# Reading an antibody interface on ClpS

A leucine at the end of a helix marks this site on bacterial ClpS, the adaptor of the ATP-dependent Clp protease. Beside it lie a hydrophobic helix face and several strands, with basic residues around the rim. The binder was an antibody Fv.

Target sequence: MAAVSLHRASSAGRPETIDSSRRDFGWRTILFNCDCHSFQQVAFQLVKAIRCDFQRGLALANVVHLTGSATVFKGSRERCEAVSEVLGAIGLRVTVDQ

Starting antibody: VH: QVQLQQSGPELVRPGASVKMSCKASGYTFIDDVVHWVKQRPGQALEWIGMINTKTRKTTLNQKFRGKATLNVDKSSNTAYMQLSSLTSEDSAVYYCARKDALLIYWGQGTTLTVSS VL: DIQMTQSPASLSASVGETVTITCRASENVYNFLTWYQQKQGKSPQLLVYNANDLAEGVPSRFSGSGSGTQFSLKINSLQPEDFGGYFCQHELSAPLTFGGGTKLEVK

The two are predicted to dock like this:
């Protein structure tokens, strides 16, 4: 298997390094519920962070309220952390994980 | 090891009330939401409502307004649901489910039988 | 309230076959759609969240797809442990309604 600048490379020959690029977009940004902001404030911040339309932002805010959290963005680590910084700027609780 | 332990089976008469519990152990949820779900034999799951364990704010399916009351005891990490004015239509298995982030845990269910 | 129409209600299949279960929402629920497996006498178990994300520990032969109002759960190469009940649920707004369920039985 190629890909891979794998630490778990297969055997004899040295393959091309593909696998690290595949892991770059498996990251996610998770927004947690809080009682610190209105639905509109959260939705507006989501529009800024992930460039969705306002109705999508409201839908996400409502899901976070009803289920405790939601994945609001998936992508590279760098992009997920950028989203996290924008959401965190108004005190929203946010995590980035893979 | 995370576990949601629900209270045991109940056999009650029509017109009575019952209170069932859902206790979490092995994990302390930070800002979780506890959902309650009804399942009559051979039927689909039916969402009753939810309670936020931090704020105690509840949201109920309108079908269950006046039937179900949700509460939580933060000190014991236990959620409660009371069902009132019981009829045979209330005979079912009742589940709690607790969510924090993408983690979801289901209790084992409480069987309620309402009979004369 | 958003209605979830799940089909088929029952399905007979053999080990090794590939099956697909569908859910239709009466309104746009974006990707806020969850699939559960439920064995008889047991509580539900999460399979898929956000329409197409596999829960931890779920075999890769399961996959979810769809968005908006049309969703599918596909099970490739059925195994004996896959027989049982399957439910979808939307989580967009209260009430968080479930589909009517699919009973997957061995042929």
């Amino acid at each position: 298997m190629a890909a891979v600048s794998l630490h778990r490379a297969s055997s004899a020959g040295r393959p091309e390094t593909i696998d690290s690029s595949r892991r770059d977009f498996g990251w996610r940004t998770i927004l947690f519920n809080c009682d610190c902001h209105s639905f509109q404030q959260v939705a507006f911040q989501l529009v800024k962070a992930i460039r969705c339309d306002f109705q999508r932002g409201l839908a996400l805010a409502n899901v976070v309220h009803l289920t405790g959290s939601a994945t609001v963005f998936k992508g590279s680590r760098e992009r997920c952390e950028a989203v996290s910084e924008v959401l965190g700027a108004i005190g929203l609780r946010v995590t980035v994980d893979q | 090891q995370v576990q949601l332990q629900q209270s045991g089976p109940e056999l009650v008469r029509p017109g009575a009330s019952v209170k069932m519990s859902c206790k979490a152990s092995g994990y302390t949820f930070i800002d979780d939401v506890v959902h309650w779900v009804k399942q009559r034999p051979g039927q689909a799951l039916e969402w009753i409502g939810m309670i936020n364990t931090k704020t105690r704010k509840t949201t109920l399916n309108q079908k269950f307004r006046g039937k179900a009351t949700l509460n939580v005891d933060k000190s014991s990490n236990t959620a409660y649901m009371q069902l009132s004015s019981l009829t045979s239509e209330d005979s079912a298995v009742y589940y709690c489910a607790r969510k924090d982030a993408l983690l979801i845990y289901w209790g084992q269910g409480t069987t309620l039988t309402v009979s004369s | 309230d958003i209605q979830m129409t799940q089909s088929p209600a029952s399905l007979s299949a053999s080990v090794g076959e590939t099956v697909t279960i569908t859910c239709r929402a009466s309104e746009n629920v974006y990707n806020f759609l969850t699939w559960y497996q439920q064995k008889q006498g047991k509580s539900p178990q999460l399979l898929v969240y956000n329409a197409n994300d596999l829960a931890e520990g779920v075999p890769s032969r399961f996959s979810g797809s769809g968005s908006g109002t049309q969703f599918s759960l596909k099970i490739n190469s059925l195994q004996p442990e896959d027989f049982g009940g399957y439910f979808c649920q939307h989580e967009l707004s209260a009430p968080l309604t479930f589909g009517g369920g699919t009973k997957l039985e061995v042929k």

All structures and effects on binding described here came from computer prediction, with no laboratory measurement. Numbering runs sequentially along each chain rather than following an antibody scheme. Antibody residues are marked heavy or light, and all others belong to ClpS.

At the start, heavy H35 hydrogen-bonded to the backbone of that leucine, L66. The light chain covered the helix, while CDR-H3 reached the strands. Each step was compared with the baseline, the best design up to that point.

## Step 1

With heavy M50→D + light F32→V, the complex was predicted to be less stable. Heavy M50 had rested against H65 and L66, and light F32 against A59, L60 and V63. The variant could not be placed reliably. Both swaps plausibly weakened hydrophobic cover of the helix, one by adding charge and the other by shrinking the side chain. The baseline stood.

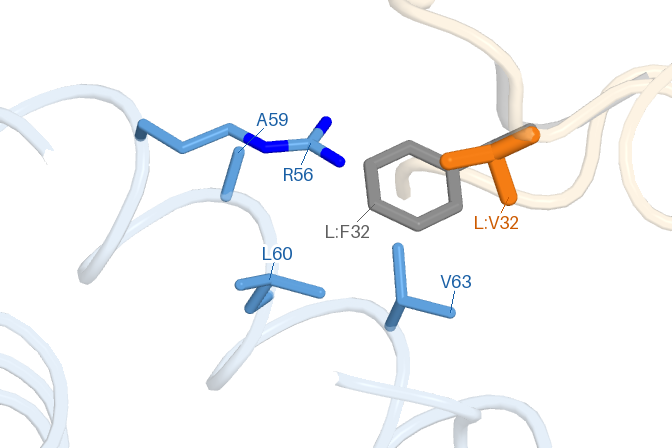
Light F32→V, overlaid on the earlier pose near A59, L60 and V63, with the old side chain gray, the new one orange and target residues blue. Each close-up shows one of several predicted models, with close polar atoms joined by dashes; only those that persist from model to model count as bonds in the text.

## Step 2

Under heavy V33→W + heavy H35→V, modelled binding was worse. Heavy V33 had only grazed the stretch from H65 to G68, and heavy H35 had bonded to the L66 backbone. No dependable pose emerged. Valine cannot make that side-chain hydrogen bond, and tryptophan may have crowded the surface, so neither swap could be blamed alone. Both were dropped.

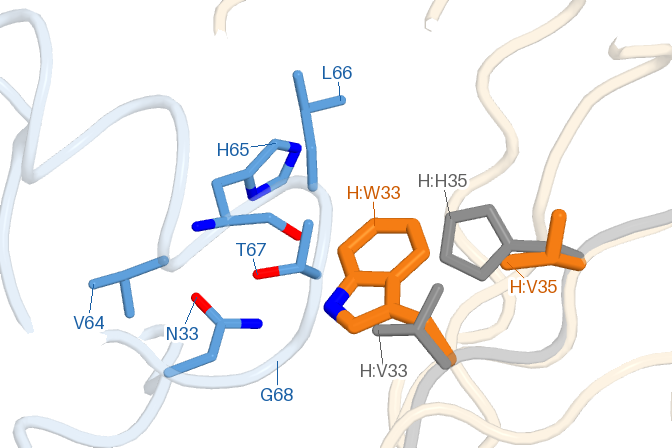
Heavy V33→W + heavy H35→V, overlaid on the earlier pose beside H65, L66, T67 and G68.

## Step 3

Set against the baseline, heavy L102→M + light S93→L was computed to be worse. Heavy L102 had lain against R28 and I30 on the strands, while light S93 had brushed N62 and L66. The variant's placement was uncertain, leaving no new contacts to explain the result, and it was discarded.

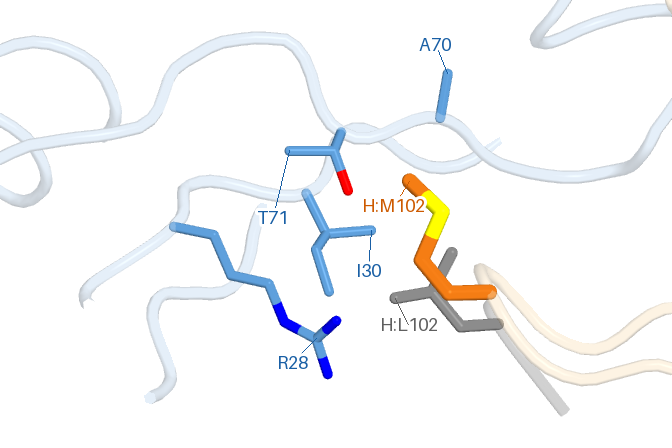
Heavy L102→M, overlaid on the earlier pose near R28, I30, A70 and T71.

## Step 4

Once the binder acquired heavy I30→N + light N31→D, the predicted complex was more stable. Light N31 had scarcely reached R56, whereas aspartate formed a salt bridge with it. Heavy position 30 gave up a faint contact with R93, and light L96 settled against L66. Pairing an acid with the helix's arginine was the likeliest benefit, though it was not tested alone. This became the baseline.

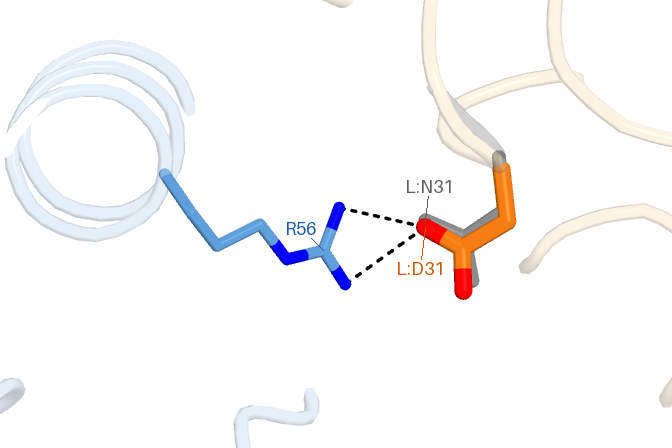
Light N31→D beside R56.

## Step 5

Under light Y30→G + light N50→Q, predicted binding was worse. Light Y30 had covered R56 and A59, and glycine kept no steady contact. Glutamine turned a marginal contact with T71 into packing and a backbone hydrogen bond. However, the pose shifted, separating light L92 from A59 and light L96 from L66. The new bond apparently did not repay the lost helix packing, and the baseline stayed.

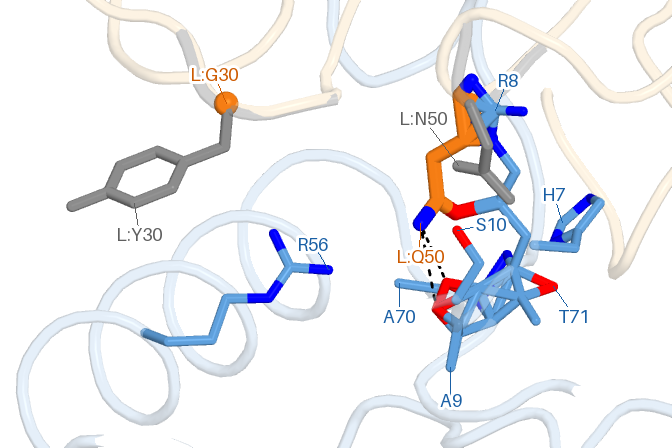
Light N50→Q + light Y30→G near R56, A70 and T71, with the old binder overlaid on the new pose.

## Step 6

Relative to the baseline, heavy Y105→I + light A94→Y came out far worse in the prediction. Heavy Y105 had made no steady target contact, and light A94 had just reached L66. No reliable pose was found. A ring may have been too large beside L66, although losing heavy Y105 could also have disturbed CDR-H3. Neither swap was kept.

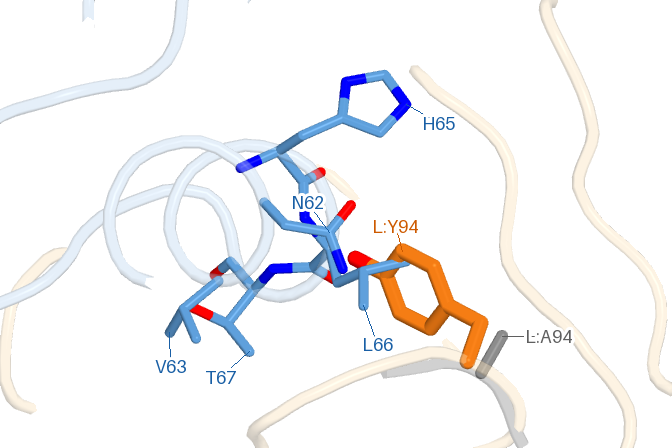
Light A94→Y, overlaid on the earlier pose near N62, H65 and L66.

## Step 7

With heavy D31→S + heavy T55→S, the complex was expected to be far more stable. Heavy D31 had held no steady contact, but serine nestled against G68. Heavy position 55 loosened its contact with D35. Meanwhile heavy N30 met F32 and bonded through its backbone to R93, and heavy V33 took up packing on T67 as heavy K99 lost it.

A small, uncharged residue probably let CDR-H1 approach more closely, since a target glycine offers no side chain to reach for. Both swaps entered the baseline, sharing the credit.

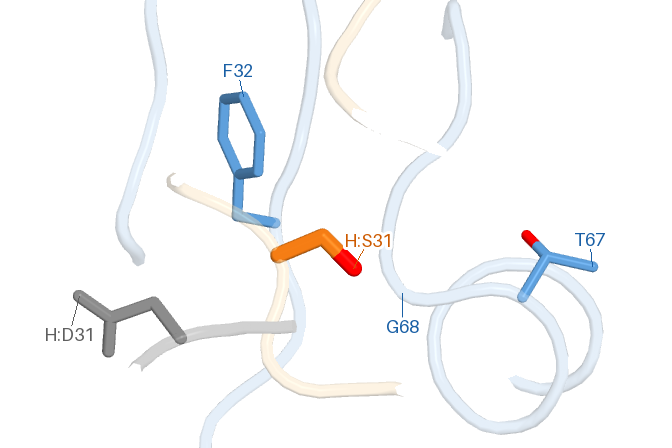
Heavy D31→S near F32, T67 and G68, with the old binder overlaid on the new pose.

## Step 8

Under heavy N30→L + light A94→F, computed binding was far worse. Heavy N30 had engaged F32 and R93, and light A94 by now sat against L66. The variant had no trustworthy pose. As in step 6, a ring at light 94 accompanied a large decline, suggesting limited room, though again a second swap was present. The baseline held.

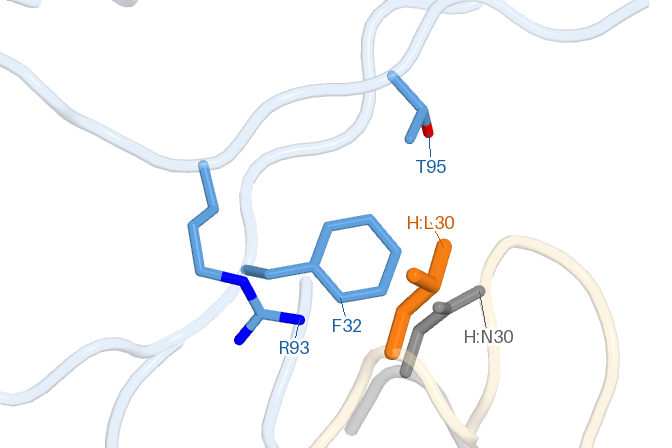
Heavy N30→L near F32, R93 and T95.

## Step 9

Compared with the baseline, heavy H35→Y + light L96→R was predicted to be far worse. Both original residues had held L66, the histidine by its backbone and the leucine by packing. No pose could be assigned with confidence. Tyrosine may have been too long for the hydrogen bond, and arginine would have brought charge to a hydrophobic contact. The pair was rejected.

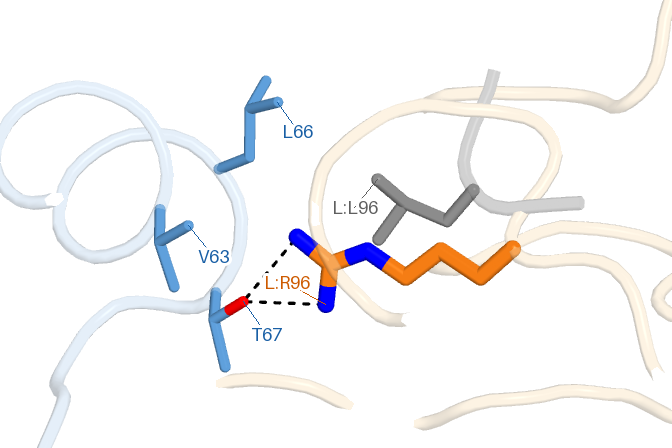
Light L96→R near V63, L66 and T67.

## Step 10

Given light S93→K + light A94→P, the modelled complex was far less stable. Lysine skimmed N62 and L66 as serine had, and proline met L66 as alanine had. Only the packing of heavy M50 on H65 disappeared, which hardly explained so large a drop. Proline may have strained CDR-L3. The baseline was retained.

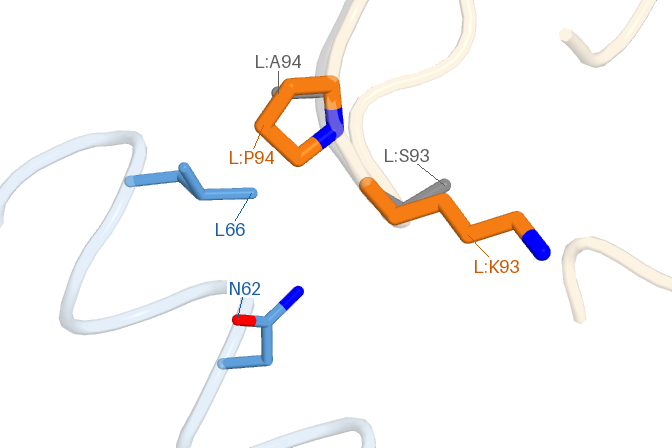
Light S93→K + light A94→P beside N62 and L66.

## Step 11

Under heavy F29→S + light E91→L, predicted binding was better. Heavy position 29 had no steady target contact in either form. Light L91 lay against T67 as glutamate had, plausibly suiting the threonine methyl without the cost of burying a charge. Heavy K99 regained its packing on T67 and heavy L102 reached A70, while heavy V33 left G68 and light D53 lost a salt bridge to R28. Both swaps were carried forward, their separate effects unknown.

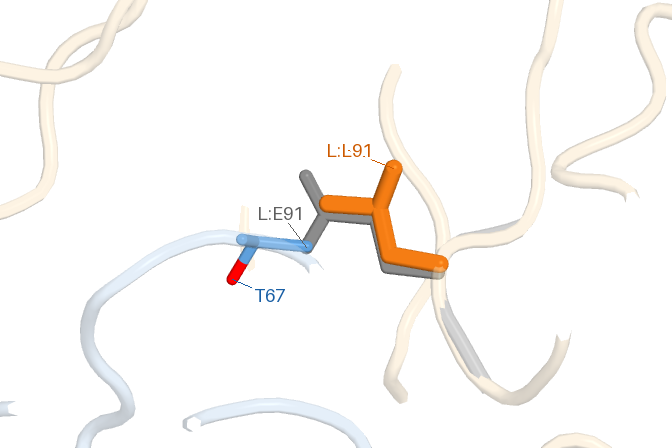
Light E91→L beside T67.

## Step 12

With the baseline as reference, heavy S29→G + heavy L102→P was computed to be about equivalent. Heavy position 29 still made no steady contact. Proline kept the contact with R28 but lost I30 and A70, and the backbone bond from heavy A101 to S69 vanished. These strand contacts may have been dispensable, or something unseen offset their loss. The baseline was unchanged.

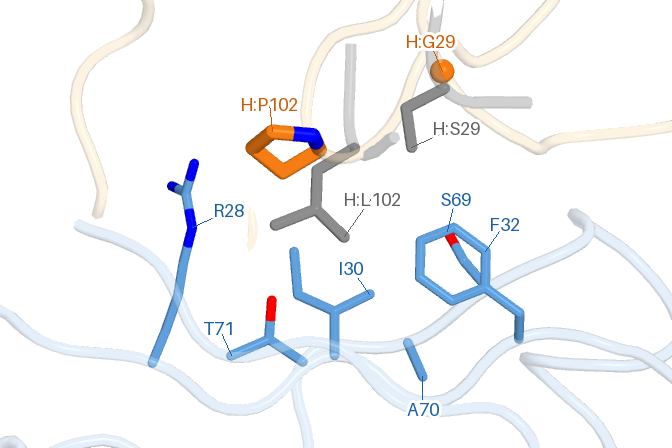
Heavy L102→P + heavy S29→G, shown with R28, I30, S69 and A70.

## Step 13

After light Y30→F + light Y49→D, the predicted complex was less stable. Phenylalanine preserved the packing on R56 and A59. Aspartate lost the hydrogen bond that light Y49 had made to R28, probably being too short to reach the arginine. Heavy K99 also lost its hold on T67 and the S69 backbone, although heavy V33 gained G68 and light D53 packed against K74. The lost hydrogen bonds seemed the likelier cause, and the variant was set aside.

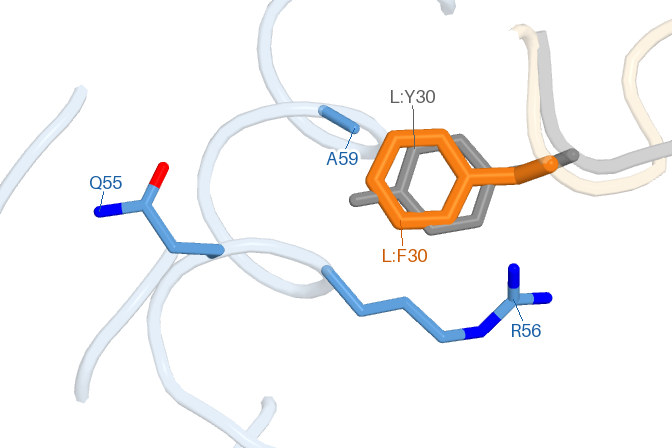
Light Y30→F near Q55, R56 and A59.

## Step 14

Under heavy N30→I + light A94→S, modelled binding was essentially unaffected. Isoleucine lost the backbone bond to R93, serine touched L66 more lightly than alanine, and heavy L102 gained contact with S69. The R93 bond therefore looked optional. Tolerance of a small residue at light 94 and a hydrophobic one at heavy 30 also pointed toward phenylalanine as the problem in step 8. The baseline remained.

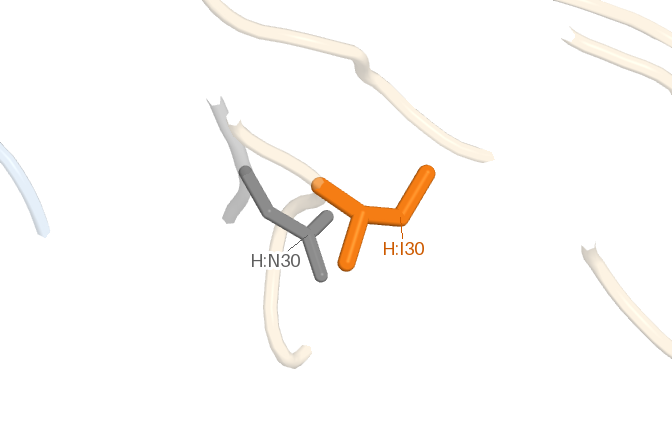
Heavy N30→I, with no target residue near enough to be drawn.

## Step 15

Against the baseline, heavy N30→R + light S93→T was predicted to be roughly equal. Arginine kept the bond to R93, which used the antibody's backbone, and added packing on F32. Threonine grazed N62 and L66 just as serine had. Heavy position 30 thus appeared to accept quite different side chains. Neither swap was adopted.

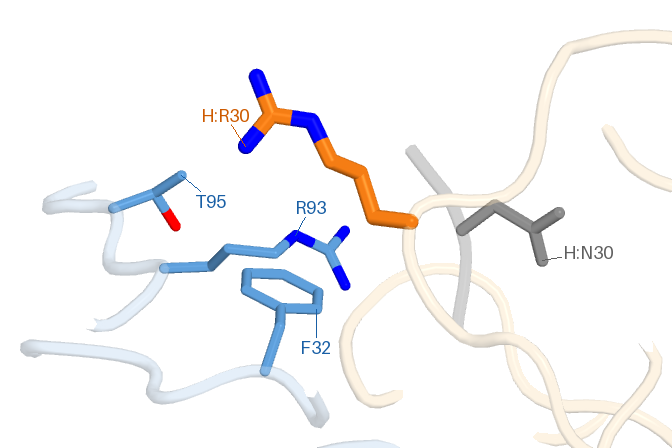
Heavy N30→R near F32, R93 and T95.

## Step 16

With light D31→Q + light L92→F, the complex was computed to be far less stable. Glutamine replaced the R56 salt bridge with faint contacts to R56 and L60. Phenylalanine retained the packing on A59 and the backbone bond to N62, but L66 lost both its bond to heavy H35 and its packing with heavy T59. The result fitted a role for the charge pair, though the larger ring may also have displaced the antibody. The baseline stood.

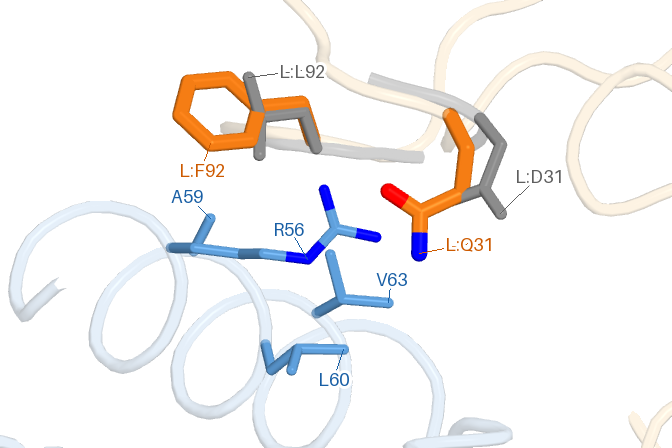
Light L92→F + light D31→Q near R56, A59, L60 and V63.

## The resulting design

The best design came from step 11 and carried heavy F29→S + heavy I30→N + heavy D31→S + heavy T55→S + light N31→D + light E91→L. It was predicted to bind far better than the start, with a confidently modelled interface.

Final antibody: VH: QVQLQQSGPELVRPGASVKMSCKASGYTSNSDVVHWVKQRPGQALEWIGMINTKSRKTTLNQKFRGKATLNVDKSSNTAYMQLSSLTSEDSAVYYCARKDALLIYWGQGTTLTVSS VL: DIQMTQSPASLSASVGETVTITCRASENVYDFLTWYQQKQGKSPQLLVYNANDLAEGVPSRFSGSGSGTQFSLKINSLQPEDFGGYFCQHLLSAPLTFGGGTKLEVK

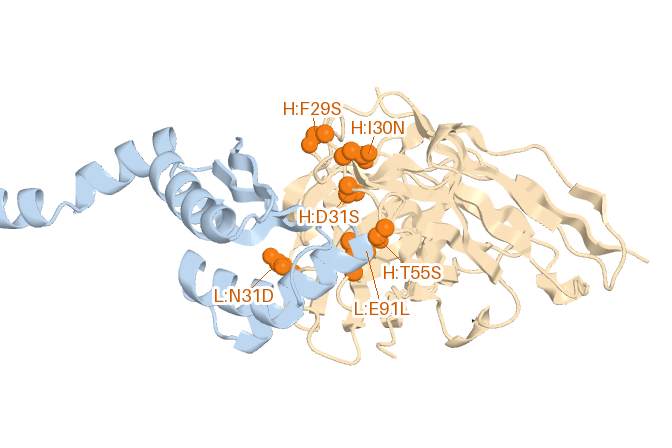
The final complex, with ClpS pale blue, the antibody pale orange and side chains that differ from the start as orange spheres.

## What this target wants

Because swaps came in pairs, individual preferences remained inferences. The predictions favored a close fit around L66 and T67, with heavy H35 bonding to the L66 backbone, heavy M50 providing hydrophobic cover and light L91 giving T67 an uncharged partner. Heavy K99 added hydrogen bonds to T67 and S69. Small side chains suited heavy 31, against G68, and light 94, against L66.

Along the helix, the predictions favored aromatic rings at light 30 and 32, leucine at light 92, and an acid at light 31 facing R56. On the strands, the best design kept light Y49 bonded to R28 and light D53 paired with K74. Heavy 30 was comparatively permissive.

The changes to avoid, on this computed evidence, were rings or proline at light 94, long side chains at light 93, charges at heavy 50 or light 96, replacement of heavy H35, and removal of the rings or the acid that held the helix.